# Substitutions in a minibinder against a DUF6879 domain-containing protein

The starting design is an 83-residue minibinder that lays helix 1 across strands of its target, a DUF6879 domain-containing protein, while helix 3 meets a neighbouring loop. Nothing here is measured in a lab: both the structures and the outcomes are computer predictions.

Target sequence: MEPITYREFQDALRSVKRAWHLELRDTYKVTYEKAPIARWRNGEPEDFAFLEEWLSFVREVTDRGLAVERLRLVTLPHTEYTQWSLFVAEQNVAAGEDVRYLPIREPLGVALPAEDCWLLDDDRLILSLFAPDGEAGGFAREEDPELIAEYRAVRDALWPMGISHSEYVTR

Starting design: MEKEERKFSLEELYIFLKLKRNERKAEKNGGKRTPMPKKDKEAARKVLDKLGEEMEKGELDFSEEWKEGYEEYKKILEKIEKQ

A model of the two together, with the target as the first chain:
């Protein structure tokens, strides 16, 4: 496995037809999200400027036919971060992402992997690096066939179980 | 007013990923551990020793989750070194 840049990550997504993103944590520590979370907590308006670079990229790639898929595993009751992210994810969906949620109520019948990921098509794995406290760090390309197969099995098992954002927010 | 938060390098996070992957493989293989390359063991030891020294100095802020993760990584490396 080897570190890659955000630009290399974006270029990898531009080169495939399916990008499956697995989000395992209930809370992340992303510096540019601190102010938006505070605004939301206080009932203040949000223009989503902090997310526009990502949304613009998503629109670019989904307009060209890339399937951008996102599965969030969440605990119940939802953490504050999860509540905020449900509000934000409407923007991700509008930009072209298929965002789904999987509440963890009991064992899922498959062992969860240790790291968040982007699984590209069926055979290219990029891991998202986080510190133990959820601080975002970067990306690593993984080439181990056994680990790629493990993540593929997780995707195939969990993705059909995910509840779409539009359905999840109406429940 | 508060201590400065300890920022992580990509090298440190990459080392942690290697340690976690080695431990996960050992767990799946009945405790039987795949040897880690010598250069990776040395890099991991250097990273963890430096972090331990920084924690003892107390000049930077380490979260409780971070301290727990550090102890986990330290235990994994000790197992790797004893093989």
């Amino acid at each position: 496995m080897e570190p890659i840049t955000y630009r290399e990550f974006q270029d990898a997504l531009r080169s495939v037809k399916r990008a499956w993103h697995l989000e395992l944590r209930d809370t992340y520590k992303v510096t540019y999200e601190k102010a938006p979370i505070a605004r939301w907590r206080n009932g203040e308006p949000e223009d989503f400027a902090f997310l526009e670079e990502w949304l613009s990229f998503v629109r670019e790639v989904t307009d060209r036919g890339l399937a951008v898929e996102r599965l969030r595993l969440v605990t119940l009751p939802h953490t504050e971060y999860t509540q905020w992210s449900l509000f934000v994810a409407e923007q991700n969906v509008a930009a072209g992402e298929d965002v789904r949620y999987l509440p963890i109520r009991e064992p899922l019948g498959v062992a969860l992997p240790a790291e968040d990921c982007w699984l590209l098509d069926d055979d290219r794995l990029i891991l998202s690096l986080f510190a133990p406290d959820g601080e975002a760090g970067g990306f690593a390309r993984e080439e181990d066939p056994e680990l790629i197969a493990e993540y593929r099995a997780v995707r195939d098992a969990l993705w059909p179980m995910g509840i779409s954002h539009s359905e999840y927010v109406t429940r | 007013m508060e201590k400065e938060e300890r920022k992580f390098s990509l090298e440190e996070l990459y080392i942690f990923l290697k340690l976690k992957r080695n431990e996960r493989k050992a767990e799946k293989n009945g405790g039987k551990r795949t040897p880690m390359p010598k250069k990776d063991k040395e890099a991991a030891r250097k990273v963890l020793d430096k972090l331990g020294e920084e924690m003892e100095k107390g000049e930077l802020d380490f979260s409780e989750e971070w301290k727990e993760g550090y102890e986990e990584y330290k235990k994994i490396l000790e197992k790797i070194e004893k093989q």

On helix 1, binder L13 rests on target L129, A131 and G137, and binder L17 on target M1, E115 and L127. Further along, binder K20, R21, R24 and K28 form salt bridges with target glutamates. On helix 3, binder W66 and Y73 lean on target P132.

All substitutions are in the binder. Each candidate is built on and compared with the incumbent, the best design so far.

## L10I+S63M

Would swapping the starting design for L10I+S63M improve predicted binding? No, it is a setback. Binder L10, on helix 1, grazes target L129 and G138, while binder S63, in a loop, grazes target D133. The candidate cannot be placed reliably, so contacts do not reveal which substitution hurts.

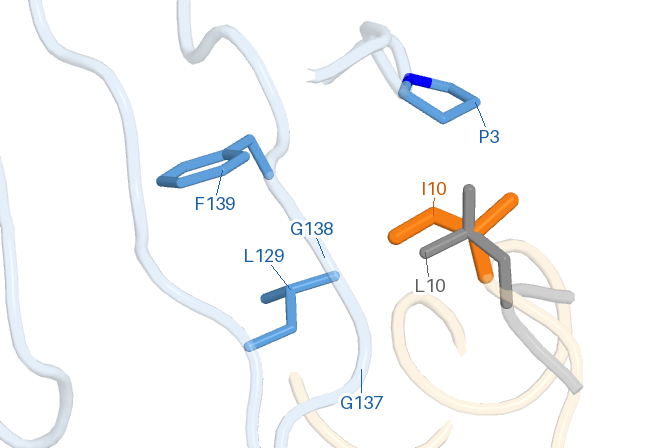
L10I is shown with the old side chain gray, the new one orange, and target residues including P3, L129 and G138 blue. Dashes in these pictures mark polar contacts in a single prediction; the text goes by what most predictions agree on, which may be fewer bonds.

## R21K+R24Y

Does predicted binding drop with R21K+R24Y? No, it holds steady, and the starting design stays. Binder K21 keeps arginine's salt bridge to target E142, adds one to D144 and touches M1 and L147. Binder position 24 trades its bridge to target E150 for contact with L147, while binder K25 pairs with target E146. Gains and losses may cancel.

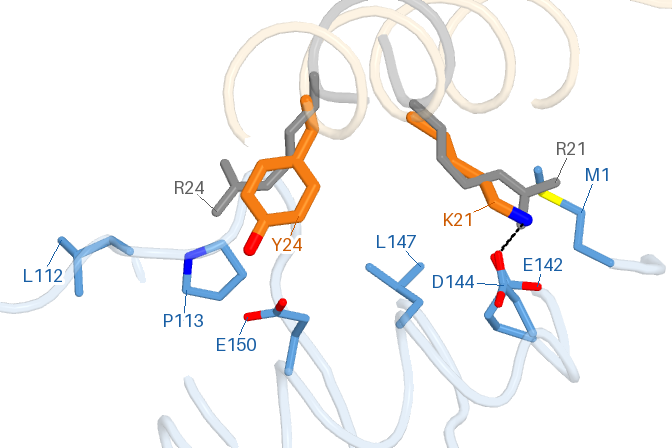
R21K+R24Y is shown with target M1, E142, D144, L147 and E150.

## L17E

How does L17E stack up against the incumbent on predicted binding? It falls behind. The leucine sits against target M1, E115 and L127, and the candidate has no dependable pose. A carboxylate is probably unwelcome between nonpolar side chains and another acid.

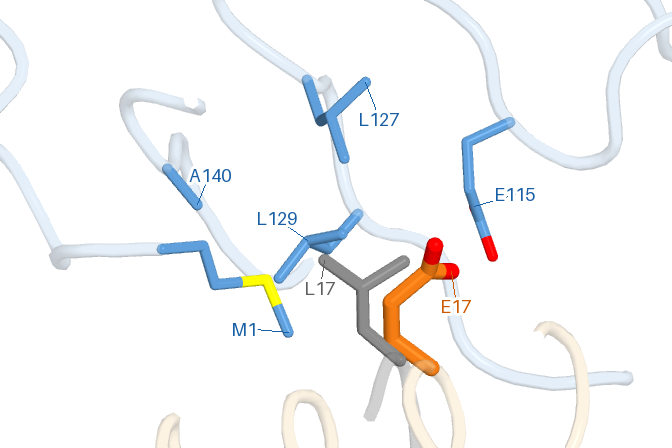
L17E appears among target M1, E115, L127 and L129.

## R21L

Were the binder to carry R21L, how would it fare? It is predicted to do better, and becomes the incumbent. Arginine's salt bridge to target E142 gives way to leucine nestling against target M1, L127 and L147. Binder L13 also reaches target F130, and binder L17 target L129. Covering this nonpolar patch seems worth more than the charge pair.

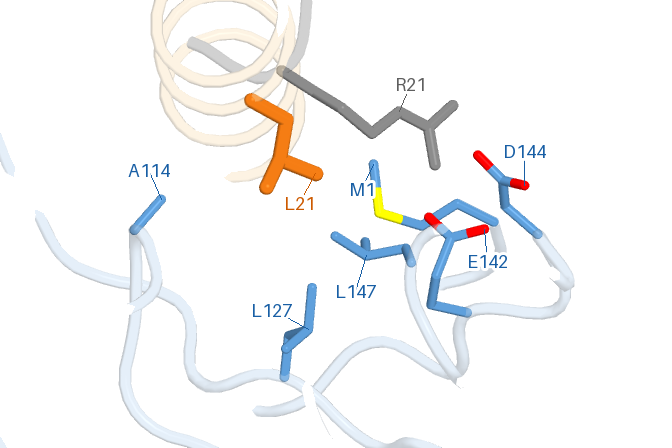
R21L is drawn with target M1, L127, E142 and L147.

## L21F+E65L

Is predicted binding stronger or weaker with L21F+E65L? Far weaker. In the incumbent, binder L21 meets target M1, L127 and L147, while binder E65, on helix 3, pairs with target K29 and touches D133. The candidate yields no trustworthy placement. The ring may crowd the patch, but its effect cannot be separated from that of the lost charge.

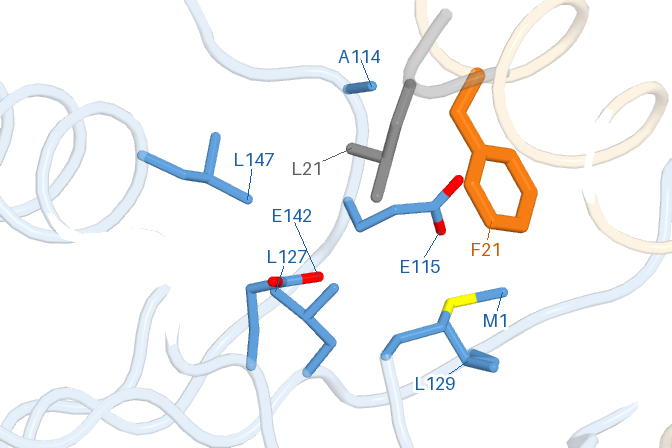
L21F appears with target M1, L127 and L147.

## Y14F+E65R

Is Y14F+E65R a stronger binder? No, it is predicted to bind about as well and is not kept. On helix 1, phenylalanine retains tyrosine's contacts with target M1, E2, P3 and A140 but loses the hydrogen bond to M1's backbone. Binder position 65 still touches target D133 but no longer pairs with K29. Neither polar link appears essential.

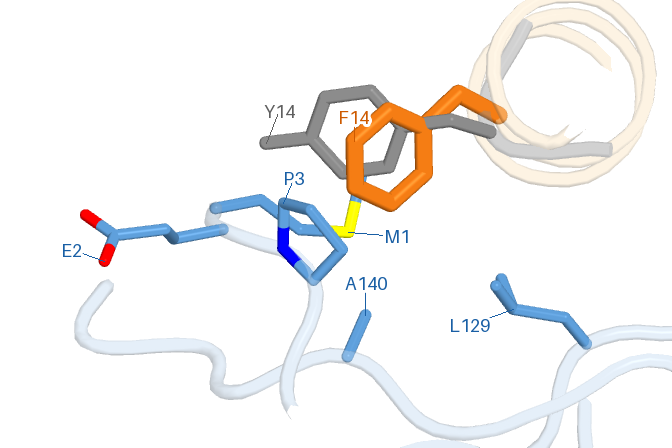
Y14F is shown with target M1, E2, P3 and A140.

## L17M+L21K

Would switching to L17M+L21K improve predicted binding? No, it is a large setback. Methionine keeps leucine's contacts with target M1, E115 and L129 but misses L127. Lysine bridges to target E142 instead of covering M1, L127 and L147. Binder K20 and R24 also lose hydrogen bonds to the target's backbone. Uncovering the nonpolar patch is a plausible cause, though neither substitution is isolated.

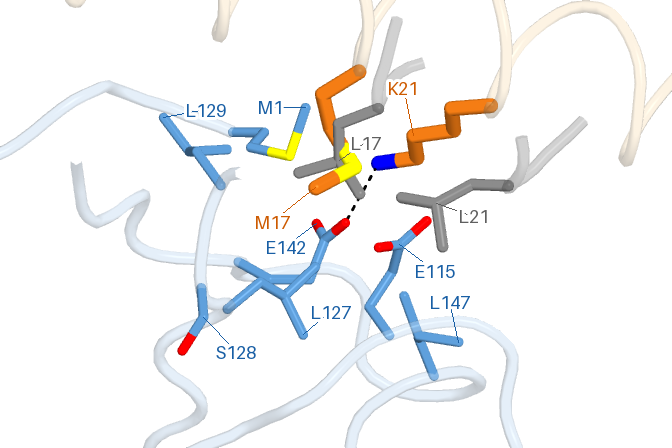
L17M+L21K is drawn with target M1, L127, E142 and L147.

## G69Y

Does predicted binding drop with G69Y? Yes, it drops. The glycine on helix 3 only skims target P132, whereas tyrosine presses against it. Meanwhile binder W66 loses target D133, and binder E5 comes near that same acid. The added bulk may disturb the fit against this loop.

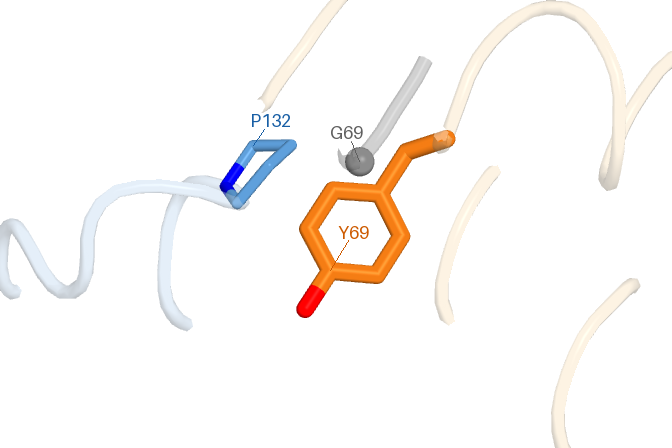
G69Y appears beside target P132.

## L17W

How does L17W compare with the incumbent on predicted binding? It lands far behind. Leucine fits among target M1, E115, L127 and L129, but with tryptophan no reliable arrangement emerges. The indole is probably too large, suggesting that shape matters here as well as hydrophobicity.

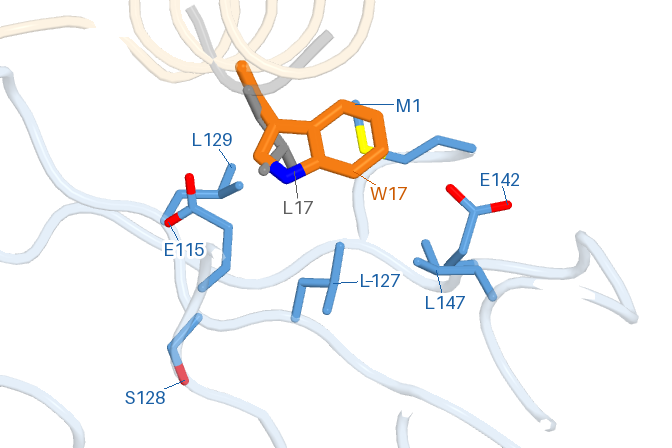
L17W is shown among target M1, E115, L127 and L129.

## W66N

How would the binder fare with W66N? Better, by prediction, so W66N joins R21L in the incumbent. Tryptophan lies against target P132 and D133, whereas asparagine hydrogen-bonds to D133's side chain and backbone. Binder Y73 loses contact with target P132. A small polar residue seems to suit this acidic loop better than a bulky ring.

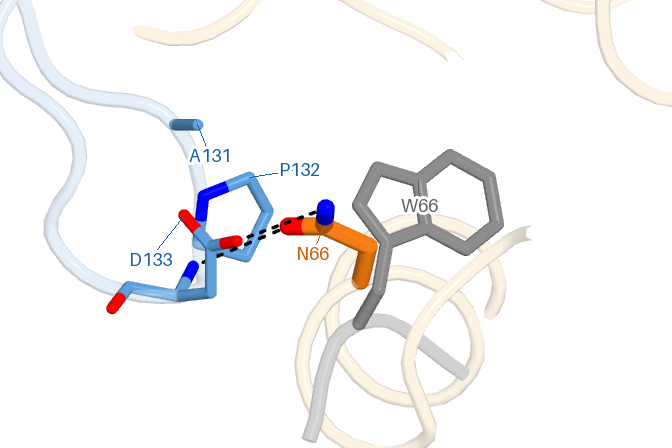
W66N is drawn with target A131, P132 and D133.

## L17R+E65K

Which word fits the predicted binding of L17R+E65K, stronger or weaker? Weaker. Arginine gains salt bridges to target E115 and E142 but loses leucine's contact with target L129. Binder position 65 touches target D133 either way. The bridges may not repay putting a charge in a nonpolar site, although E65K could contribute.

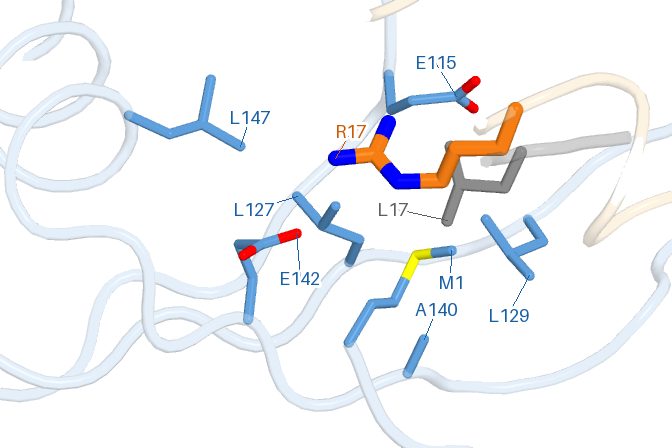
L17R appears with target E115, L127, L129 and E142.

## L10I+Y14V

Is L10I+Y14V a stronger binder? Yes, it is predicted to be, and both substitutions carry forward. Isoleucine keeps leucine's contact with target P3 and adds L129. Valine gives up tyrosine's contact with target E2 and its hydrogen bond to M1, but still touches M1 and P3 and also reaches L129. Better coverage of that target leucine may explain the gain, which belongs to the pair.

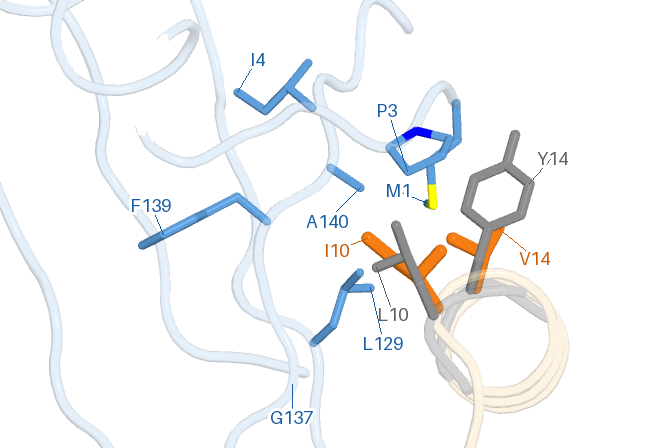
L10I+Y14V is shown with target M1, P3 and L129.

## I10S

Would replacing the incumbent with I10S improve predicted binding? No, it is a lateral move and is not adopted. Serine keeps isoleucine's contact with target P3 but loses L129, as does binder L17. Binder L13 gains target F130. Position 10 apparently does not need a large nonpolar side chain.

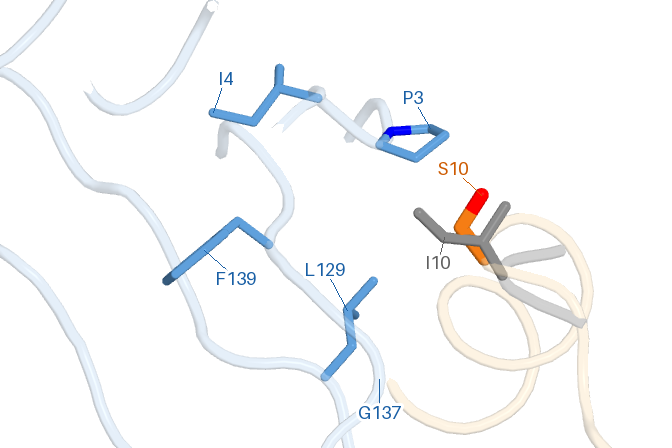
I10S is drawn with target P3, I4 and L129.

## L13H+N66T

Does L13H+N66T lower predicted binding? No, it holds steady, and the incumbent stays. Histidine keeps leucine's contacts with target L129, A131 and G137 and adds F130. Threonine loses asparagine's hydrogen bonds to target D133 and merely brushes the loop. Either the effects offset, or small size matters more at binder position 66 than those bonds.

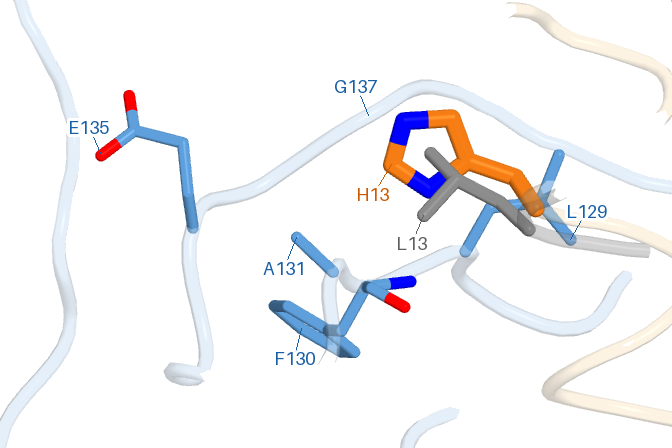
L13H appears with target L129, F130, A131 and G137.

## I10P+K20E

Where does I10P+K20E stand on predicted binding? Roughly level with the incumbent, which remains. Proline retains target P3 but not L129. Glutamate forfeits lysine's salt bridge to target E115 and hydrogen bond to A114's backbone, but also removes a positive charge near target R25, which may compensate.

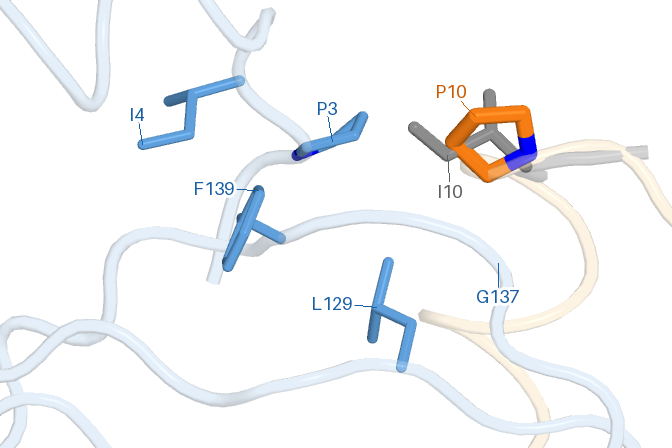
I10P is shown with target P3, I4 and L129.

## E5A+L13F

Were the binder to carry E5A+L13F, how would it do? It is predicted to be on par, and is not kept. Alanine removes an acid from a binder loop near target D133 and E135 and makes no lasting contact. Phenylalanine adds target F130 and A136 to leucine's contacts. Losses elsewhere, including binder K7's salt bridge to target E135, may balance these gains.

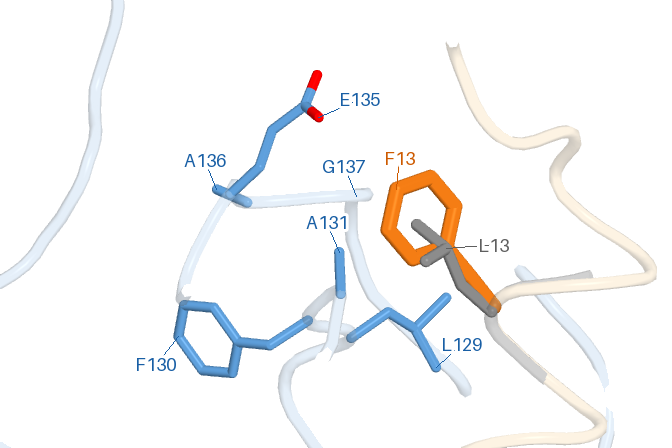
L13F is drawn with target L129, F130, A131 and A136.

## I10G

Is I10G predicted to bind more strongly or more weakly? Neither: it is about equal, leaving the incumbent in place. Isoleucine rests on target P3 and L129, which glycine scarcely reaches. This side chain seems to contribute little once binder V14 is present.

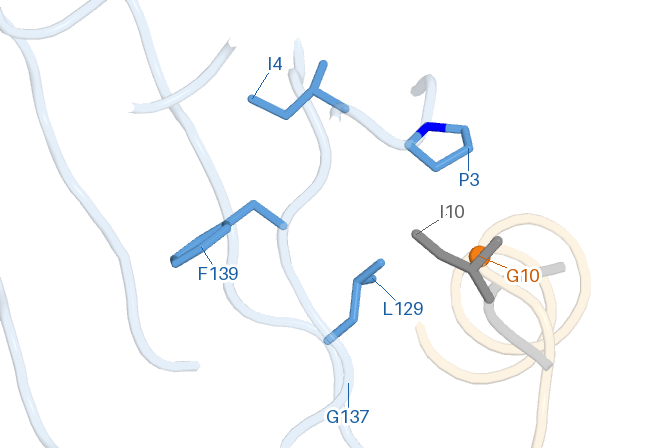
I10G appears with target P3, I4 and L129.

## The design with L10I+Y14V+R21L+W66N

The best design overall carries L10I+Y14V+R21L+W66N. It is predicted to bind far better than the start, with a confidently modelled interface.

Final sequence: MEKEERKFSIEELVIFLKLKLNERKAEKNGGKRTPMPKKDKEAARKVLDKLGEEMEKGELDFSEENKEGYEEYKKILEKIEKQ

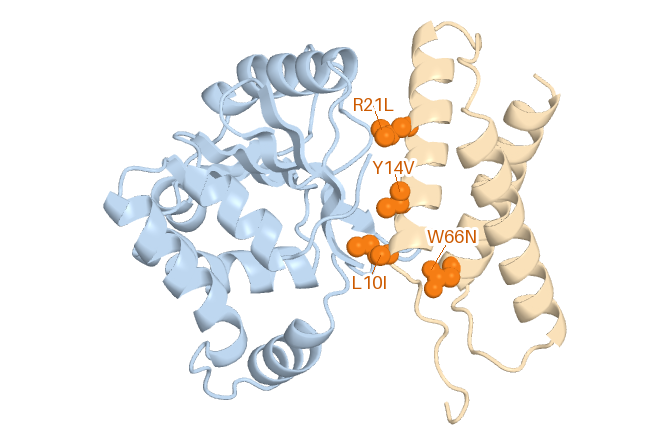
The final complex shows the target in pale blue and the binder in pale orange, with the L10I+Y14V+R21L+W66N side chains as orange spheres.

What does this target want from a binder? The predictions favor leucines at binder positions 17 and 21, covering the nonpolar patch of target M1, L127, L129 and L147. Every candidate that replaces either leucine does worse, though several carry a second substitution. They also favor a small polar residue at binder position 66, facing target D133, and compact V14 as introduced alongside I10.

Binder position 10 then tolerates serine, proline or glycine, and position 13 accepts histidine or phenylalanine in the pairs tried. The predictions argue against charges or large rings at binder positions 17 and 21, bulky aromatics at 66 and 69, and trading central nonpolar contact for extra salt bridges.